Client: The target is a polymerase beta nucleotidyltransferase domain-containing protein from Desulfovibrionales.

Target sequence: MSSSIENNTGSREEHLAVICRQFSISIMYAFGSRAKETLSWLRQEIQEMCASQSDLDIGVLPIPGFYPSPREKVELCIRLEDFFQVSRVDLVILPEAPPFLASRVIQGERLYAADEYQADEYDLYVLRRAGDLMPFHRERLRLLFGEDA

Starting minibinder: MEEFIERIRKEQEKILKEIREAAANLSKLSEREFYKKRYNIIYRLDEAIWDLRQYQEKHGVVTKELLELLFMSYLLGEEAFILKMQFRKLKQ

Co-folded model of the target and the binder:
């Protein structure tokens, strides 16, 4: 007997795409220390996410005009925690991310894009913005908190 | 308008103090205490951002003051992320 359940048509990537469409997401990234693990899991190159205590850092760009409420953000986190089989997802909404954070997000791994060309252009936009604004970001942190960032 | 703005400002000031306190006492927080505190901060920032955006949409107004409150909420969210990076570095 050599049948494999792993060969069904419902790939992890397809399941994630359904979630992204349900929550009106145009791009999703995994970033931080678990980014490569997450991409490997999504591609079914590994069977399970590590039972690490590290949260999974996820960034999303919503489709224009679709801005999630606090409840919708929580619902998305719960849905992703169940999908990835992890205890905690830390969600970043890219329009809410200042240049430093946005740059970290897009430098991770892209898990989903509704349009790969537009996702590439978004990455470039973020990187240009971060390069132009990094001195202002440090100055804002200094003024807000009275110390270095 | 003034009452709404003052409510958001006061919440942001409270959140900033909580972030500063957590940063100053980072080594004394358990993982459970830290993530619980951070989750509370993130949710309250989400509420503030939502309230600001709903106010702008409902009343058809965009003012410098409302935009400044939005940007402050975004900066506080980034600080909460930085706080998490500091906590993880401290805990190995």
């Amino acid at each position: 007997m050599s049948s494999s359940i792993e060969n069904n048509t419902g790939s992890r990537e397809e399941h994630l795409a359904v979630i992204c469409r349900q929550f009106s997401i145009s791009i999703m990234y995994a970033f931080g220390s678990r980014a490569k693990e997450t991409l490997s899991w999504l591609r079914q190159e590994i069977q399970e996410m590590c039972a690490s205590q590290s949260d999974l850092d996820i960034g999303v760009l919503p489709i224009p005009g679709f801005y999630p409420s606090p409840r919708e953000k929580v619902e998305l986190c719960i849905r992703l925690e169940d999908f990835f089989q992890v205890s905690r997802v830390d969600l970043v909404i890219l329009p809410e991310a200042p240049p430093f954070l946005a740059s970290r997000v897009i430098q991770g791994e892209r898990l989903y894009a509704a349009d790969e060309y537009q996702a590439d252009e978004y990455d470039l936009y973020v990187l240009r913005r971060a390069g132009d604004l990094m001195p202002f970001h440090r100055e804002r942190l200094r003024l807000l908190f009275g110390e270095d960032a | 308008m003034e009452e709404f703005i003052e409510r958001i400002r006061k919440e942001q000031e409270k959140i900033l103090k909580e972030i500063r306190e957590a940063a100053a006492n980072l080594s004394k927080l358990s993982e459970r205490e830290f993530y619980k505190k951070r989750y509370n901060i993130i949710y309250r920032l989400d509420e503030a951002i939502w309230d600001l955006r709903q106010y702008q949409e409902k009343h058809g107004v965009v003012t410098k003051e409302l935009l400044e409150l939005l940007f402050m909420s975004y900066l506080l969210g980034e600080e909460a992320f930085i706080l998490k990076m500091q906590f993880r570095k401290l805990k190995q």

Consultant: All structures and binding changes here are computed predictions, unconfirmed by measurement.

Client: In the first round, does the binder mutation Ala23Lys weaken binding?

Consultant: Yes, it is predicted to. Ala23, in helix 1, has no steady target contact. Lysine forms a salt bridge with target Glu147, but binder Met85 loses its packing against target Phe100, which may outweigh the gain.

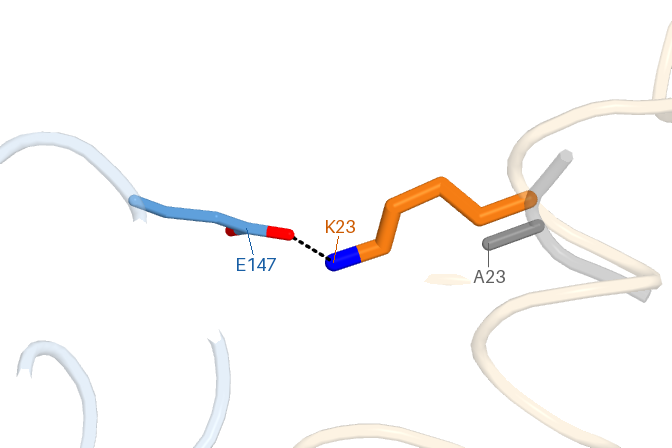
Ala23Lys near target Glu147, with the old side chain gray, the new one orange and target residues blue. Dashes in these pictures mark polar contacts in a single prediction; the discussion ignores those that don't recur across predictions.

Client: Does Tyr43Phe lose or gain affinity relative to the current lead?

Consultant: It loses a great deal of predicted affinity. Tyr43, in helix 2, rests against target Pro70 and Val74. Phenylalanine lacks only the hydroxyl, yet the variant cannot be placed reliably, and the contacts don't explain why.

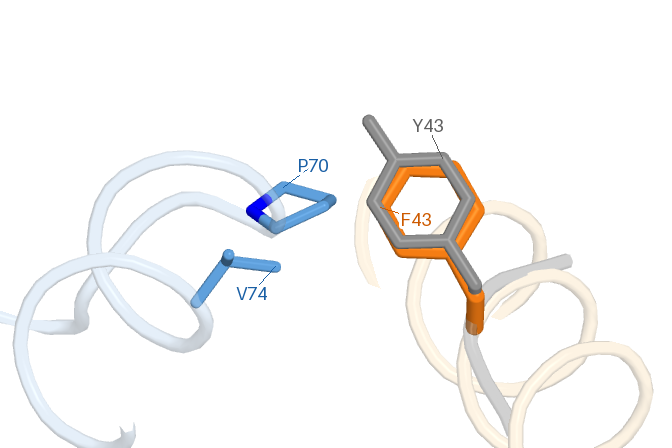
Tyr43Phe beside target Pro70 and Val74.

Client: Does Arg38Gly leave binding intact?

Consultant: No, it severely impairs modelled binding. Arg38, in helix 2, pairs with target Asp90. Glycine removes the charge and may loosen the helix; no dependable bound structure emerges.

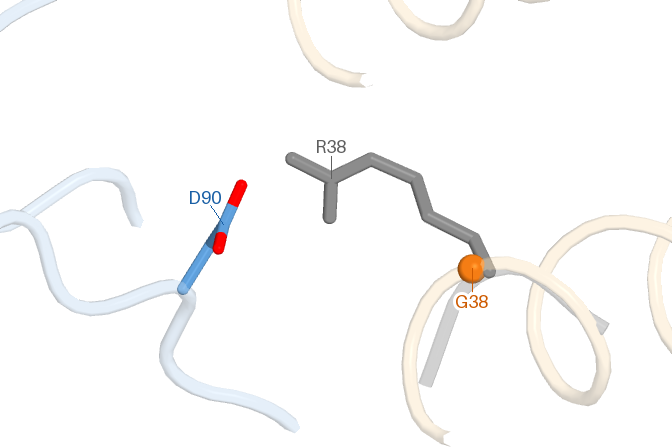
Arg38Gly overlaid on the lead's pose, with target Asp90.

Client: Is binding lost with Glu31Phe?

Consultant: Yes, predicted binding declines sharply. Glu31, in helix 2, touches target Gln53 and forms a salt bridge with target Arg88. The variant's placement is uncertain, but a bulky, uncharged ring probably suits this polar spot poorly.

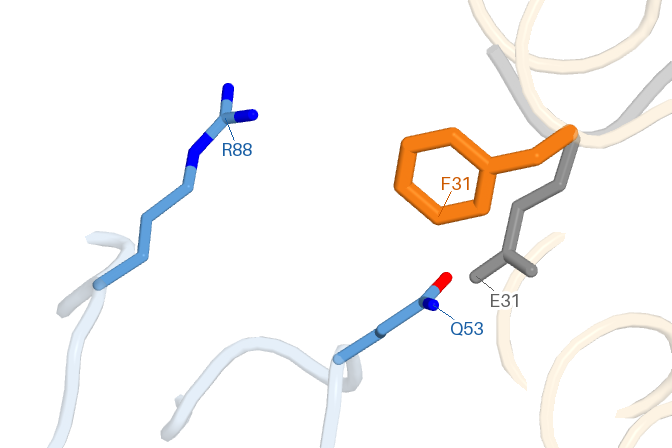
Glu31Phe with target Gln53 and Arg88.

Client: Does Arg53Gly give better affinity than the current lead has?

Consultant: No, far poorer computed affinity. Arg53, in helix 2, lies against target Tyr67. Glycine has no side chain to offer that ring and adds flexibility, either of which could explain why the variant finds no convincing fit.

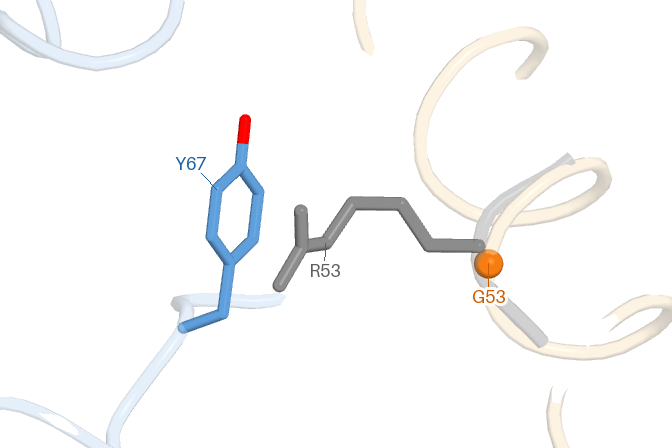
Arg53Gly overlaid on the lead's pose, with target Tyr67.

Client: How does Arg38Pro affect recognition of the target?

Consultant: Predicted recognition suffers badly, leaving no trustworthy complex. Like glycine, proline cannot pair with target Asp90, and it may also distort helix 2.

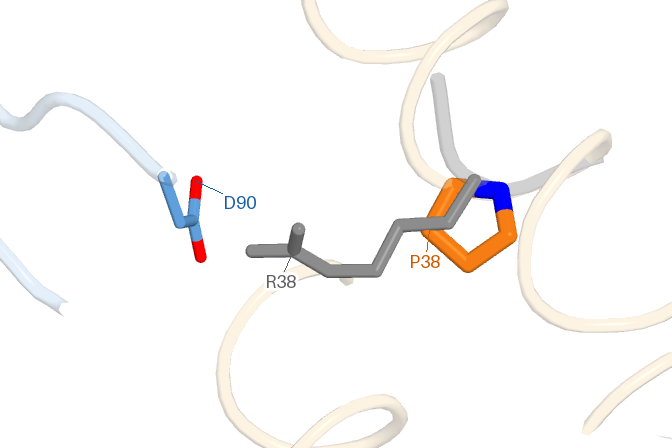
Arg38Pro overlaid on the lead's pose, with target Asp90.

Client: Does Tyr35Phe weaken binding?

Consultant: Yes, in the prediction it does. Tyr35, in helix 2, leans on target Arg88. Phenylalanine keeps that contact and adds one with target Asp55, but these charged neighbours may prefer a ring bearing a hydroxyl.

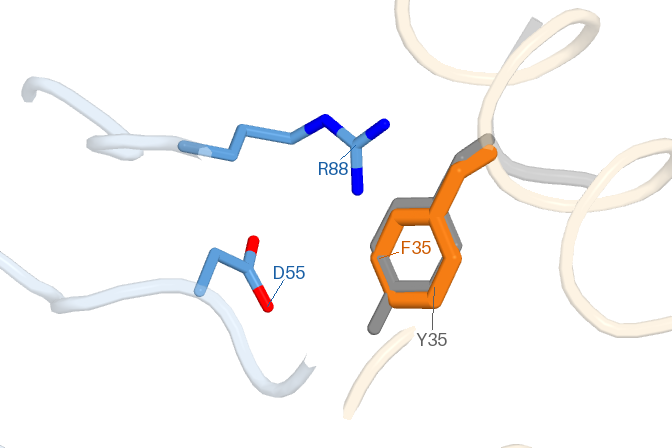
Tyr35Phe with target Asp55 and Arg88.

Client: Could you tell me whether Tyr74Phe loses or gains affinity?

Consultant: It gains predicted affinity and replaces the starting design as the current lead. Both rings, in helix 3, pack against target Glu96 and Pro98, although binder Leu75 loses contact with target Leu144. Perhaps phenylalanine buries more easily, having no hydroxyl to strip of water.

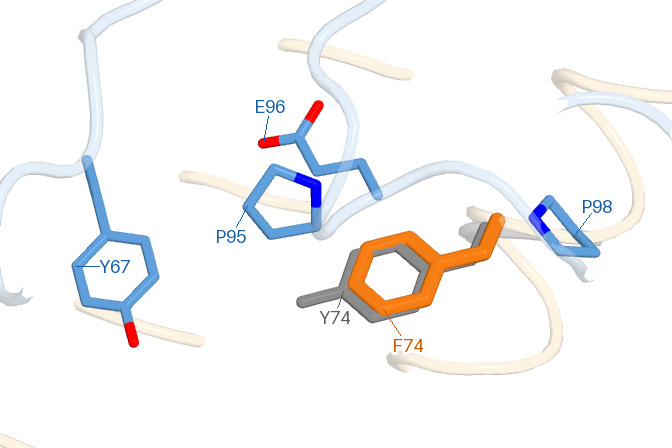
Tyr74Phe among target Tyr67, Pro95, Glu96 and Pro98.

Client: On that lead, does Tyr35Arg leave binding intact?

Consultant: No, computed binding is greatly impaired. Arginine hydrogen-bonds to the target's Gln53 backbone and pairs with its Asp55, but puts positive charge beside target Arg88, where tyrosine packs. That repulsion, plus binder Lys84 losing its packing against Asp55, may outweigh the new bonds.

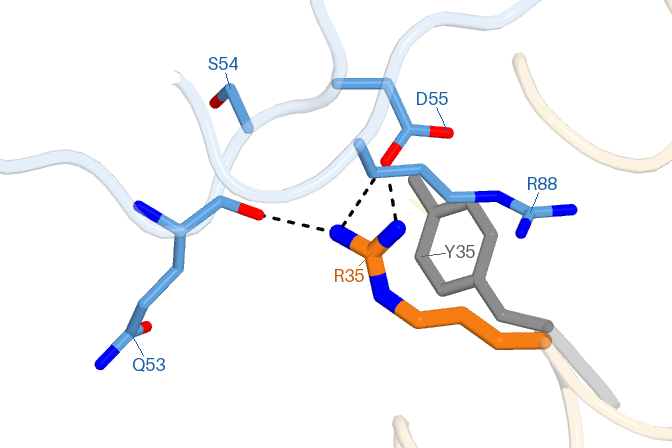
Tyr35Arg with target Gln53, Ser54, Asp55 and Arg88.

Client: Is binding lost with Ala23Lys, now alongside Phe74?

Consultant: No, predicted binding improves, and the mutation is carried forward. Neither residue contacts the target steadily here, so the contacts don't explain the gain. The contrast with the first round suggests that the effect depends on the surrounding sequence.

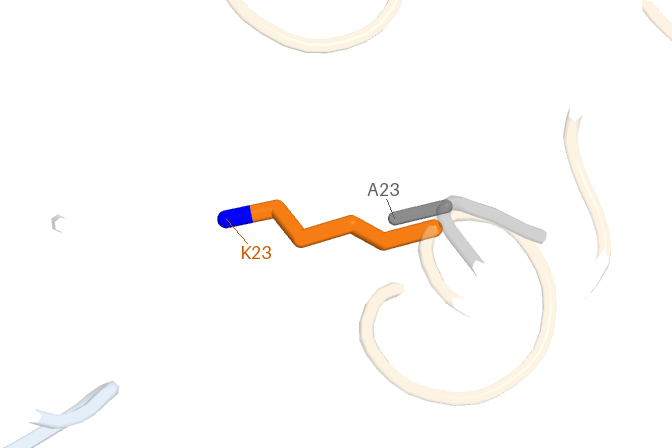
Ala23Lys, with no target residue close enough to draw.

Client: Does Phe71Glu give better affinity than the current lead has?

Consultant: Yes, better predicted affinity, so it joins the lead. Phe71, in helix 3, sits against target Arg140, whereas glutamate forms a salt bridge with it. An opposite charge seems to suit that arginine better than a ring does.

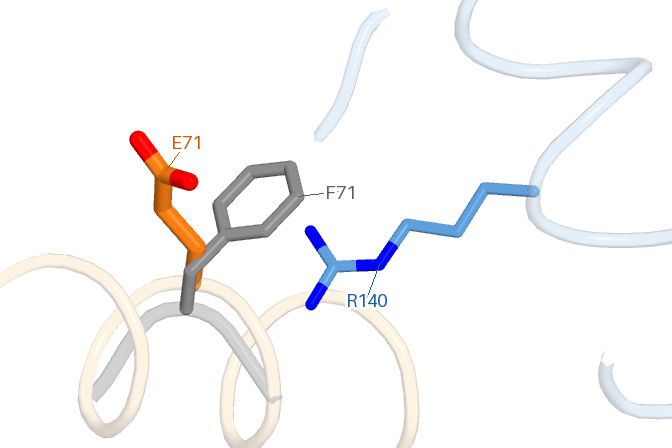
Phe71Glu beside target Arg140.

Client: Could you help me understand what Trp50Gln does to recognition?

Consultant: Modelled recognition suffers greatly. Trp50, in helix 2, covers target Pro68, Ser69 and Pro70. The variant has no reliable bound arrangement; the smaller, polar glutamine probably cannot replace a broad ring against those prolines.

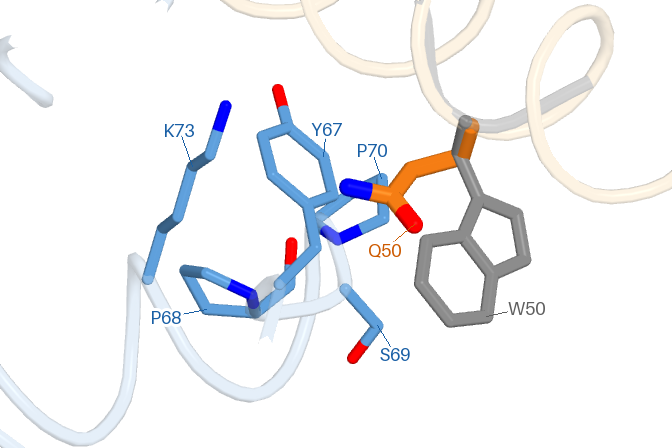
Trp50Gln overlaid on the lead's pose, with target Tyr67, Pro68, Ser69, Pro70 and Lys73.

Client: Does Met72Asp weaken binding?

Consultant: No, predicted binding looks unaffected, and the lead keeps Met72. In helix 3, packing against target Leu144 gives way to a salt bridge with target Arg140, while binder Glu71 loses its own. Other contacts shift too, but one bridge may simply be replacing another.

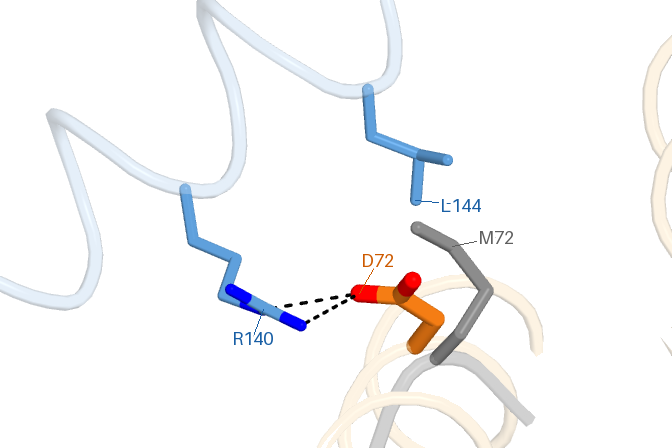
Met72Asp with target Arg140 and Leu144.

Client: Does Asp46Ile lose or gain affinity?

Consultant: It is expected to lose heavily. Asp46, in helix 2, touches target Pro70 and forms a salt bridge with target Lys73, despite lying near the target's acidic Glu96. Isoleucine leaves the docking uncertain, suggesting that the bridge matters more than relieving that repulsion.

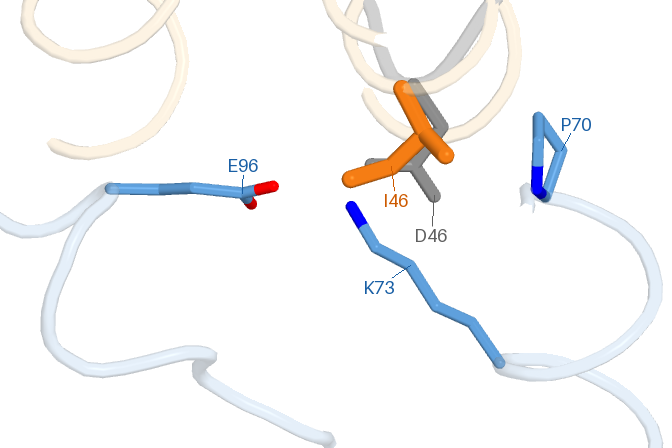
Asp46Ile overlaid on the lead's pose, with target Pro70, Lys73 and Glu96.

Client: Does Arg38Met leave binding intact?

Consultant: No, predicted binding falls steeply, with no well-defined complex. Methionine is long and comfortable in helices, so the likeliest problem it shares with glycine and proline is the missing positive charge for target Asp90.

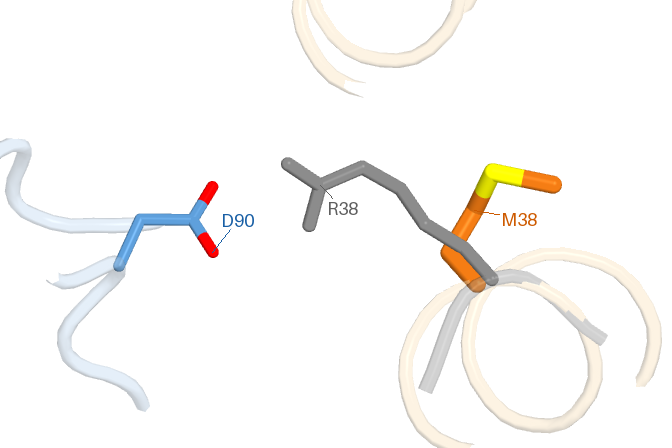
Arg38Met near target Asp90.

Client: Is binding lost with Tyr43Phe on the current lead?

Consultant: No, it is predicted to be preserved, though the lead keeps tyrosine. Here Tyr43 contacts only target Pro70, which phenylalanine just grazes. With target Val74 already out of contact, the position may matter less than in the starting design.

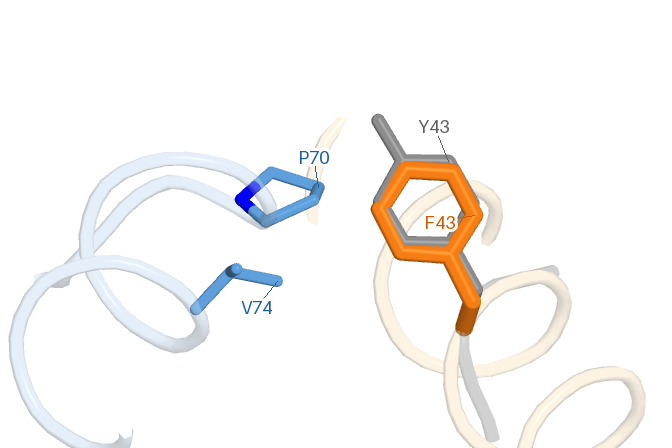
Tyr43Phe with target Pro70 and Val74.

Client: Does Lys84Tyr improve on the current lead's affinity?

Consultant: No, computed affinity is far poorer. Lys84, in helix 3, forms salt bridges with target Asp55, Asp57 and Asp90. The variant cannot be positioned with confidence, plausibly because tyrosine brings bulk and no charge to this acidic cluster.

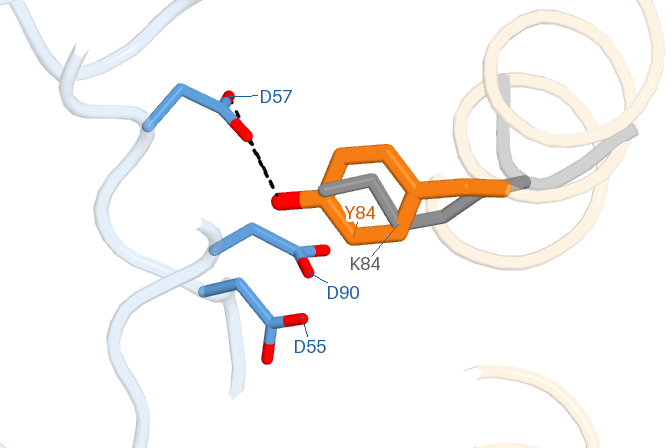
Lys84Tyr with target Asp55, Asp57 and Asp90.

Client: Which design ranks best overall?

Consultant: Ala23Lys+Phe71Glu+Tyr74Phe, which has a confidently modelled interface and is predicted to bind far better than the start.

Its sequence: MEEFIERIRKEQEKILKEIREAKANLSKLSEREFYKKRYNIIYRLDEAIWDLRQYQEKHGVVTKELLELLEMSFLLGEEAFILKMQFRKLKQ

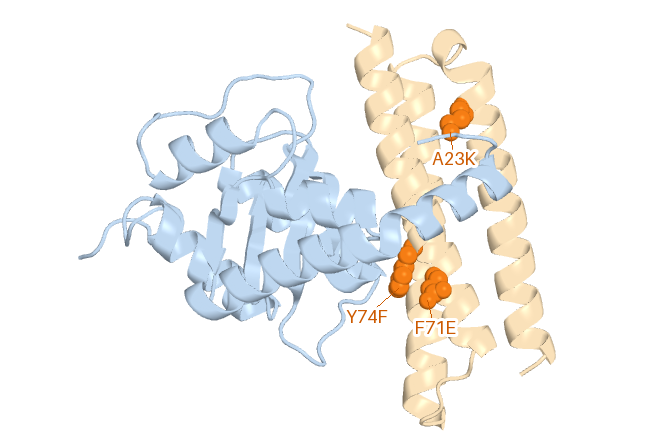
The final complex, with the target pale blue, the binder pale orange and the Ala23Lys+Phe71Glu+Tyr74Phe side chains as orange spheres.

Client: What does this target want from a binder?

Consultant: The predictions favor matched charges on helices 2 and 3: binder Arg38 and Lys84 facing the target's aspartate cluster, Asp46 facing its Lys73, and Glu71 facing its Arg140. A second acid for Arg140 brings no evident gain. Binder Glu31 seems important in the starting design, though its bridge is absent from the final one.

For packing, they favor Trp50 over the target's Pro68 to Pro70 stretch, Arg53 against its Tyr67, Tyr35 against its Arg88, and phenylalanine at 74 against its Glu96 and Pro98. Binder Glu78, Phe81, Ile82 and Met85 also cover the patch around target Phe100 and Leu101, but no round tests them.

They argue against removing the charges at binder positions 38, 46 and 84, putting glycine or proline at helix 2 contacts, shrinking Trp50, or placing a positive charge beside target Arg88. Changes at binder positions 23 and 43 need judging in each design, since their predicted effects vary with the rest of the sequence.